Fitting a nanobody to a helical face of a Holliday junction resolvase

A protein surface that mixes greasy side chains with charges of both signs asks a binder to cover the nonpolar part without stranding the charged groups around it. The target here, a Holliday junction resolvase from Veillonella (possibly a single domain of it), offers such a surface: a helical stretch of leucine, methionine and alanine, bordered by acidic residues, lysines and arginines. The binder is a nanobody. All structures and binding effects described here come from computation, and none has been measured.

Target sequence: MIKIKLDLEYPSLNEYIQAERSNRYKGAKLKKDYTEATQLMVARYRGAVKSKADIHFEWHTSRRVDPDNLDFARKFILDGLVRAGVLIDDNQAYIGRLSSEVVKDKQGYVIVMIKEQGYDVK

Starting nanobody: QVQLVESGGGLVQPGGSLRLSCAASGFTFGDYGMNWYRQVPGQGLEWVTSILSSGITGYADSVKGRFTVSRDNPKSTVSLQMNSLKPEDTGVYYCMALSVDTPGEEHWGQGTQVTVSS

The predicted pose of the binder on its target:
């Protein structure tokens, strides 16, 4: 199991929509920036996940946001993981269960837990 | 020819400061995100900080509040200001460039030694 702490407060769906409606270049920039940030922070894990994996997101935030608004940001993280070569791809062949939880915290960060689906050795 | 050259390492007492520099050449600097990693004896590579092509920064918890990363795109340089240094900050510090446009393209410097000791 790989546990990655991303010391970054990711945008909510509402923040992304607001940026996109303000100027379509701002929406694209926001996506690019958060994907790049993720890619940079996880670069050391290149090649670590070679098969289908379950991924759990533990969102730490002081924000009052609906869980599904935070789950939007999973796209930036998955894209970053693929671009960094941590995941081979983010399709059904390589992504199993996706799950999330929100933890109230003064600091904004996310813990990403990746566990390859494999045989349990008894 | 892509090249990253770190400088500014040295010996410093606990509580002291150092400023590392990374000079880049051979690519369009503004199209790359930049990392600082460190090789701590016995611990492998540790992510220290990132600065995006846009200038957004991120820090590992172990250095947050003590280290500041910055970039100067016209000069193609990244700097790491390290304050309140501790013995556990000892290691070889590497600058790394990651292409925003070409997934998997990365370039590493040769490293600069930082030693925090009395």
């Amino acid at each position: 199991m790989i546990k990655i702490k991303l010391d970054l407060e990711y945008p909510s769906l509402n923040e992304y929509i607001q940026a996109e409606r303000s100027n379509r270049y701002k929406g694209a920039k926001l996506k690019k920036d958060y994907t790049e940030a993720t890619q940079l922070m996880v670069a050391r894990y290149r090649g670590a996940v070679k098969s289908k994996a379950d991924i759990h997101f533990e969102w730490h935030t002081s924000r009052r946001v609906d869980p599904d608004n935070l789950d939007f940001a999973r796209k930036f993280i998955l894209d970053g993981l693929v671009r960094a070569g941590v995941l081979i791809d983010d399709n059904q062949a390589y992504i199993g269960r996706l799950s999330s939880e929100v933890v109230k915290d003064k600091q904004g960060y996310v813990i990403v837990m990746i566990k390859e689906q494999g045989y349990d050795v008894k | 020819q892509v090249q990253l050259v770190e400088s500014g390492g040295g010996l410093v007492q606990p509580g002291g400061s150092l400023r590392l520099s990374c000079a880049a050449s051979g690519f369009t600097f503004g199209d790359y995100g930049m990392n600082w990693y460190r090789q701590v004896p016995g611990q492998g590579l540790e992510w220290v900080t990132s600065i995006l092509s846009s200038g957004i920064t991120g820090y590992a918890d172990s250095v947050k509040g003590r280290f500041t990363v910055s970039r100067d795109n016209p000069k193609s340089t990244v700097s790491l200001q390290m304050n309140s240094l501790k013995p556990e900050d000892t290691g070889v510090y590497y600058c790394m460039a990651l292409s925003v446009d070409t997934p998997g393209e990365e370039h590493w410097g040769q490293g600069t030694q930082v030693t925090v000791s009395s």

Numbering runs sequentially along each chain and follows no antibody scheme. At the start, the binder's Asn35, Ser50, Leu52 and Leu98 surround target Leu40. CDR2 faces the target's Asp33 and Glu36, CDR3 reaches its Arg46 and Arg83, and the framework meets its Met41, Arg44 and Asp7. Each step makes one mutation in the parent, the best design up to that point.

The first step, S53T in CDR2, is predicted to improve binding. The serine hydrogen-bonds to target Glu36 through both backbone and side chain. Threonine keeps these bonds and also rests against Glu36, so its extra methyl group probably adds nonpolar contact at no polar cost. Elsewhere, binder Leu45 gains a backbone hydrogen bond to target Arg44, and binder Leu98 reaches target Ala43. This design becomes the parent.

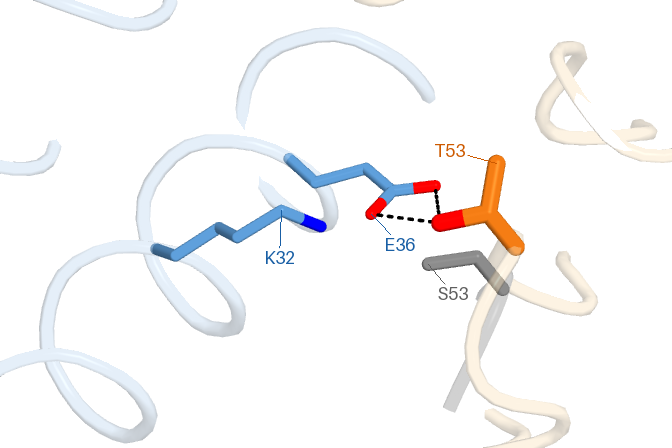
S53T beside target Lys32 and Glu36, with the old side chain in gray, the new one in orange and target residues in blue. Dashes in these pictures mark polar contacts in a single prediction; some don't hold up in repeat predictions, and the text doesn't count them.

Next door, S54T is predicted to impair binding severely. Ser54 only grazes target Lys29 and Asp33, yet with threonine the model cannot settle on a placement for the nanobody. Such light contacts do not explain the result, though a branched side chain might strain the CDR2 turn. Ser54 stays.

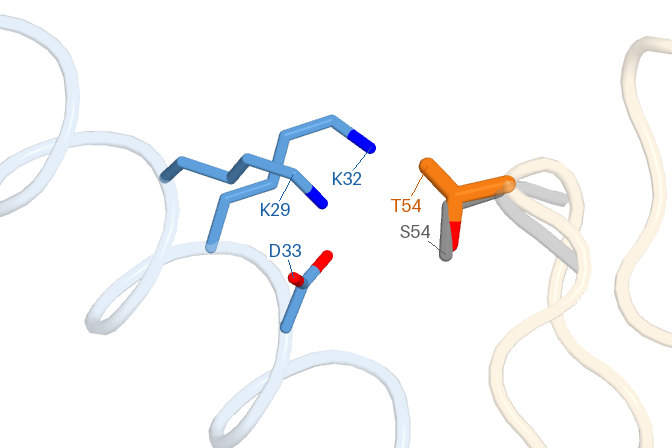
S54T laid onto the parent's pose, with target Lys29, Lys32 and Asp33.

With V100R in CDR3, the design is much less likely to bind, by the model. Val100 lies against target Glu36, and its backbone hydrogen-bonds to target Arg83. Arginine retains the backbone bond but loses the Glu36 contact and forms no salt bridge in exchange; binder Leu98 also leaves target Ala43. A compact nonpolar group seems to fit here better than a long cation near Arg83, and the valine is kept.

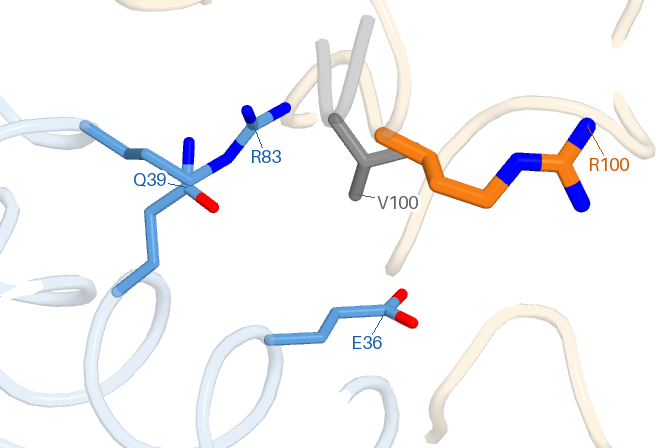
V100R with target Glu36, Gln39 and Arg83.

P103T, also in CDR3, leaves predicted binding about the same. The proline ring leans on target Arg83, whereas threonine only brushes Arg83 and Arg46. Binder Tyr37 loses a hydrogen bond to the backbone of target Met41, and the Leu98 contact with Ala43 lapses. These losses appear tolerable, but the mutation is not adopted.

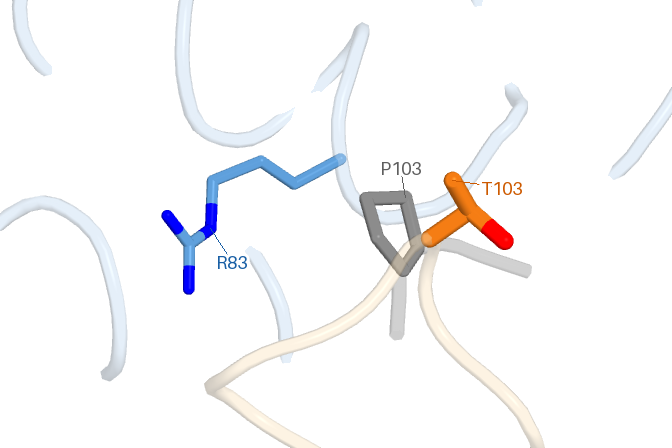
P103T with target Arg83.

The model makes the L98F variant far less likely to bind. In the parent, this CDR3 leucine fits against target Gln39, Leu40 and Ala43; with phenylalanine, no reliable complex emerges. Both residues are hydrophobic, so the likely problem is shape, with a broad, rigid ring in a space suited to leucine. Leu98 remains.

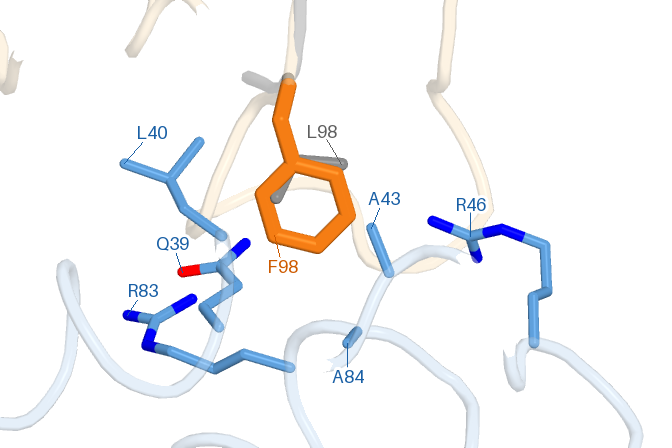
L98F laid onto the parent's pose, with target Gln39, Leu40, Ala43 and Arg83 among the residues drawn.

In CDR1, N35E is predicted to impair binding sharply. Asn35 touches target Leu40 and hydrogen-bonds to its backbone, while the glutamate variant has no dependable pose. Glutamate is longer and would bring a negative charge against a nonpolar residue, and either feature could be costly. The parent is unchanged.

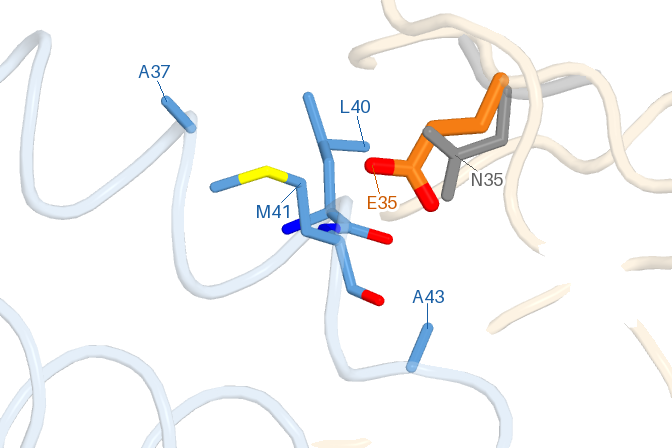
N35E laid onto the parent's pose, with target Ala37, Leu40, Met41 and Ala43.

A large drop in predicted binding follows L52F in CDR2. Leu52 nestles among target Asp33, Glu36, Ala37 and Leu40, spanning the acidic and nonpolar parts of the helix. With phenylalanine, the model is unsure where the nanobody sits, plausibly because the ring is too bulky for this close fit. The mutation is dropped.

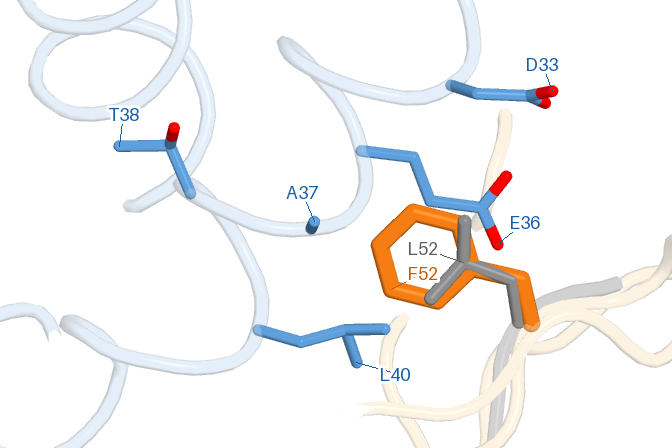
L52F laid onto the parent's pose, with target Asp33, Glu36, Ala37, Thr38 and Leu40.

Shortening a CDR2 side chain with I56V has little effect on predicted binding. Isoleucine rests on target Asp33, and valine only skims Asp33 and Lys29. Meanwhile binder Thr53 gains a hydrogen bond to target Lys32, and binder Ser54 gains one to Asp33, which may offset the lost contact. Ile56 is retained.

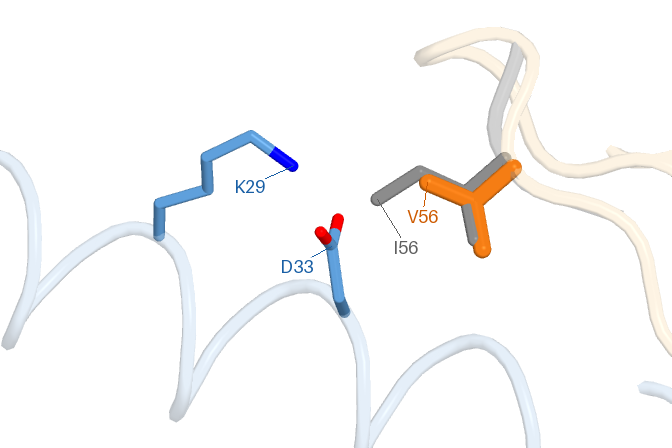
I56V with target Lys29 and Asp33.

Back at position 52, L52Y is predicted to impair binding heavily. The leucine's fit against target Asp33, Glu36, Ala37 and Leu40 again gives way to an uncertain pose. A hydroxyl that could bond to the nearby acids does not rescue the ring, which supports the idea that space is limited. Leucine stays.

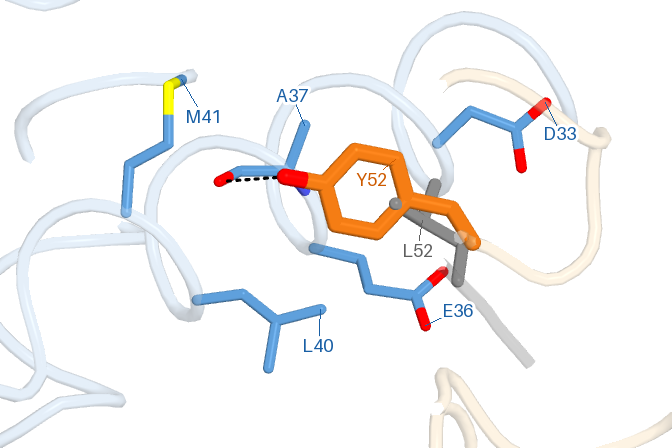
L52Y with target Asp33, Glu36, Ala37, Leu40 and Met41.

The G104Q variant, altered in CDR3, is about as likely to bind as the parent, by the model. The glycine backbone hydrogen-bonds to target Arg46 and to the backbone of target Arg83, while glutamine has only a faint contact with Arg46. Binder Leu98 leaves target Ala43, and binder Glu106 no longer lies closely against Arg46. However, the backbone of binder Pro103 picks up a bond to Arg46, so the loop may be compensating. Gly104 is kept.

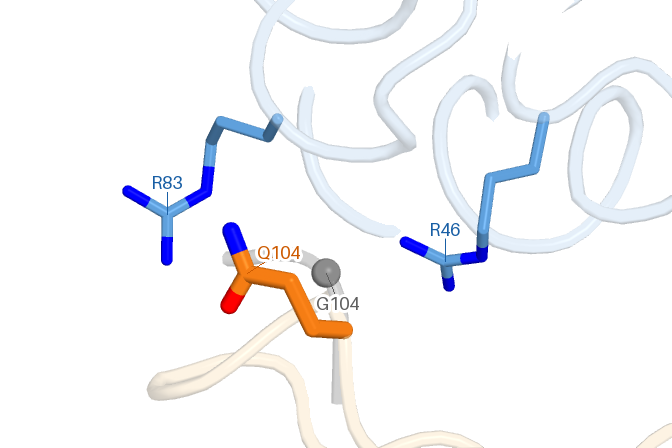
G104Q with target Arg46 and Arg83.

Further along CDR3, E106P is predicted to improve binding. Glu106 lies against target Arg46 and forms a salt bridge with it; proline only lightly meets Arg46 and Ala43. The neighboring binder Glu105 takes over the salt bridge, and binder Trp108 settles against target Arg44, although Leu98 loses Ala43. Proline restricts the backbone and may hold the loop in a shape that favors these new contacts. The design with Thr53 and Pro106 is now the parent.

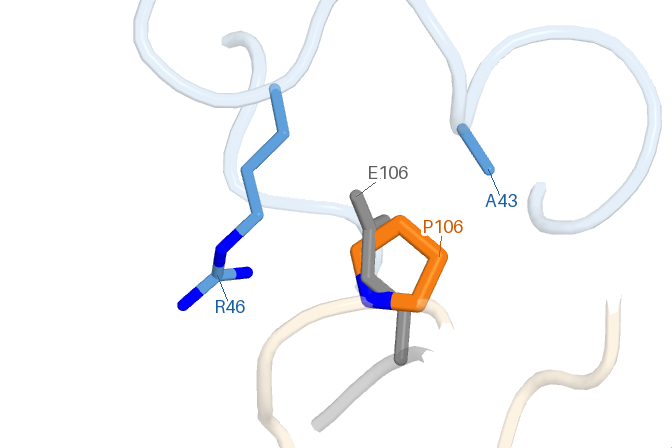
E106P with target Ala43 and Arg46.

On this parent, P103Y makes no clear difference to predicted binding. Pro103 now makes only marginal contact with target Arg83, whereas tyrosine lies against target Val82 and Arg83 and hydrogen-bonds to the latter. The added contacts bring no evident benefit, perhaps because exposed bonds compete with water, and the proline stays.

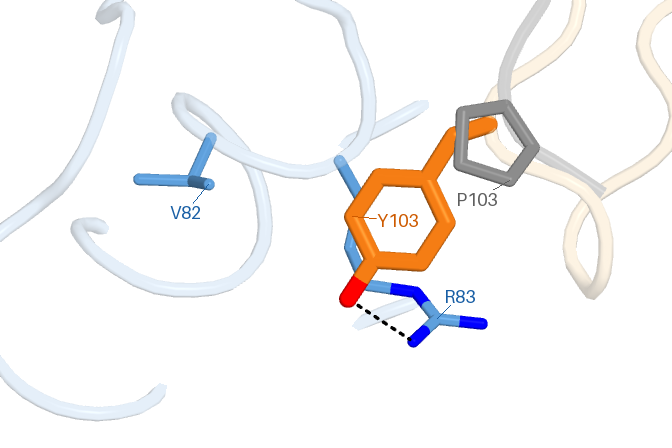
P103Y with target Val82 and Arg83.

Predicted binding also holds steady with I56L. Leucine rests on target Asp33 just as isoleucine does. Together with the valine result, this suggests that the position is indifferent to the exact shape of an aliphatic side chain. The parent keeps isoleucine.

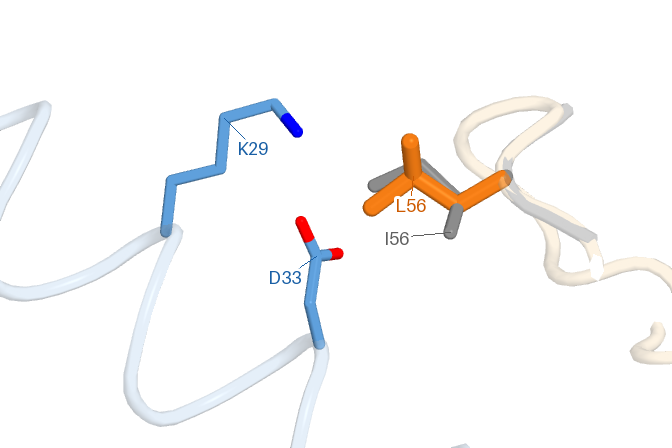
I56L with target Lys29 and Asp33.

N35M makes the design far less likely to bind, by the model. Methionine preserves the asparagine's contact with target Leu40 but loses the hydrogen bond to its backbone. Since methionine is uncharged, charge alone cannot account for both this result and the glutamate one; the greater length they share is a plausible cause. The mutation is set aside.

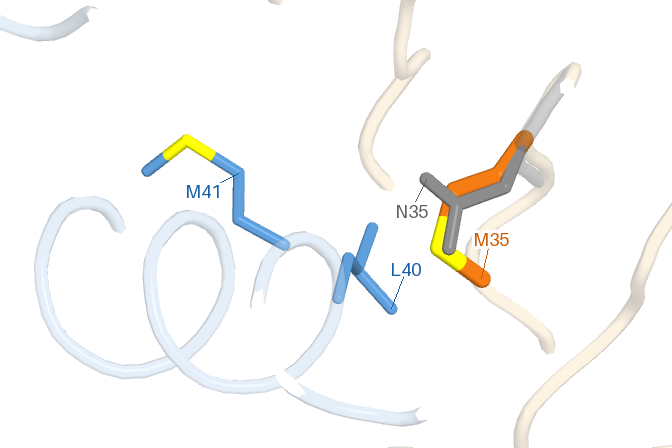
N35M with target Leu40 and Met41.

For L52K, the prediction is strongly impaired binding. Lysine forms a salt bridge with target Asp33, hydrogen-bonds to its backbone and still touches Glu36, but it gives up the leucine's contacts with Ala37 and Leu40. Binder Thr53 also loses its side-chain hydrogen bond and close fit with Glu36. The new charge pair apparently cannot pay for these losses, so Leu52 remains.

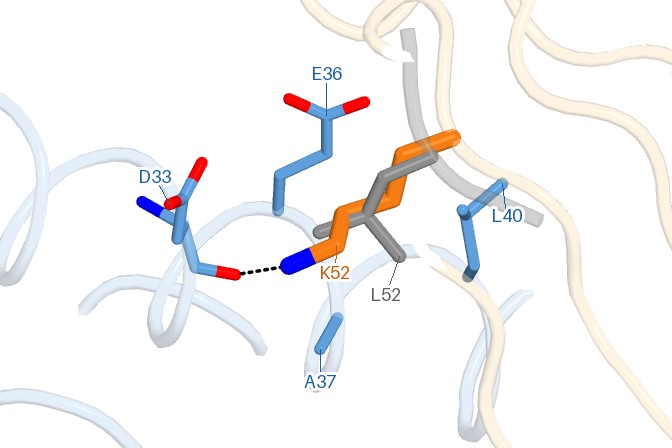
L52K with target Asp33, Glu36, Ala37 and Leu40.

With N35S, the design is more likely to bind, by the model. Serine gives up the asparagine's hydrogen bond to the backbone of target Leu40 and hardly reaches that residue, while binder Glu105 gains close contact with target Arg46. That hydrogen bond is evidently dispensable. Since both longer residues fare much worse and the shorter one better, relief of crowding near Leu40 is a reasonable inference. Ser35 joins Thr53 and Pro106 in the new parent.

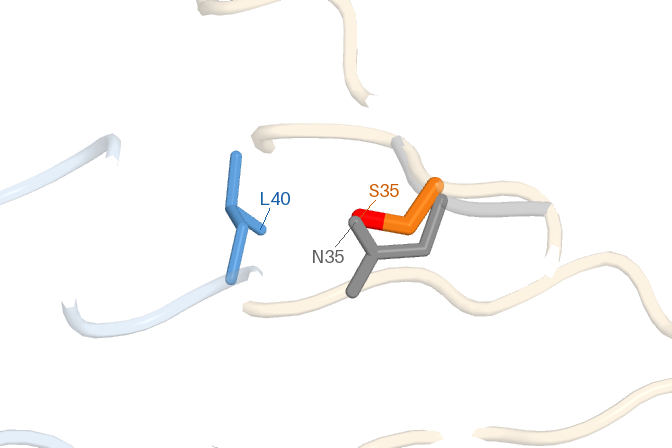
N35S with target Leu40.

G58S in CDR2 is predicted to leave binding essentially unchanged. Neither glycine nor serine makes a lasting contact with the target, so the added hydroxyl has no obvious partner there. The mutation is not carried forward.

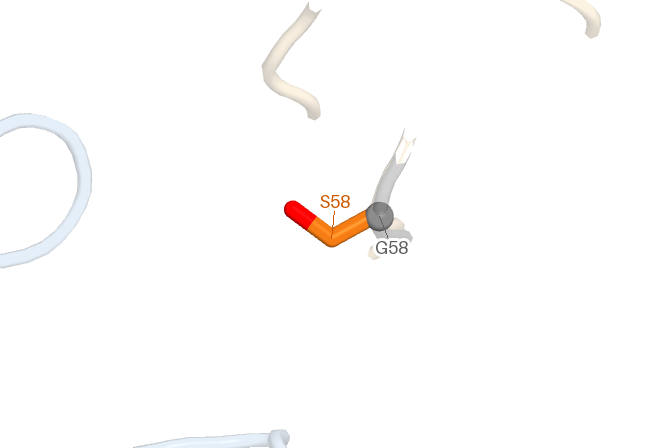
G58S, with no target residue close enough to be drawn.

The Y59D variant is likewise neither more nor less likely to bind, by the model. In this CDR2 position, tyrosine and aspartate both sit at the fringe of target Asp7, probably too loosely for the new like charge to matter. Binder Glu105 loses its close fit against target Arg46, at no apparent cost. Tyr59 stays.

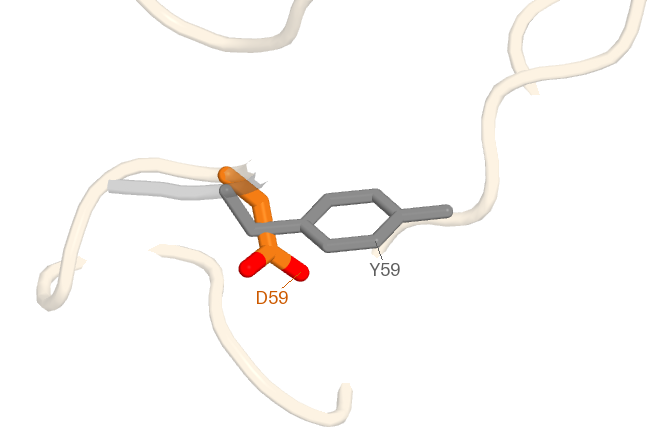
Y59D, with no target residue near enough to be shown.

The best design overall carries N35S, S53T and E106P. It is predicted to bind far better than the starting nanobody, and the model is confident about its interface.

Final nanobody: QVQLVESGGGLVQPGGSLRLSCAASGFTFGDYGMSWYRQVPGQGLEWVTSILTSGITGYADSVKGRFTVSRDNPKSTVSLQMNSLKPEDTGVYYCMALSVDTPGEPHWGQGTQVTVSS

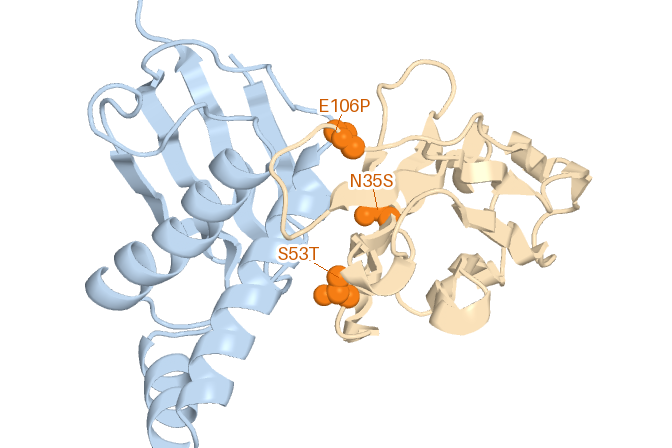
The final complex, with the target in pale blue, the binder in pale orange and the side chains that differ from the start as orange spheres.

For this target, the predictions favor a close aliphatic fit around Leu40 and the helix that carries it. On the binder, that means leucine at 52 and 98, valine at 100 against target Glu36, and a small residue such as serine at 35. At the acidic end of the site, they favor threonine at 53, which both bonds to and rests on Glu36, with serine retained at 54. Near target Ala43 and Arg46, they favor proline at 106, with binder Glu105 beside the arginine. Binder Tyr37, Leu45, Trp47 and Trp108 complete the modelled interface around target Met41 and Arg44, and binder Asp61 pairs with target Lys5, though none of these is tested by mutation.

Binder positions 56, 58, 59, 103 and 104 tolerate the substitutions tried without a predicted gain. The changes to avoid, by the model, are aromatic rings at 52 or 98, lysine at 52, arginine at 100, longer side chains at 35 and threonine at 54. Around Leu40, the predictions favor the right size and shape over an extra hydrogen bond or salt bridge.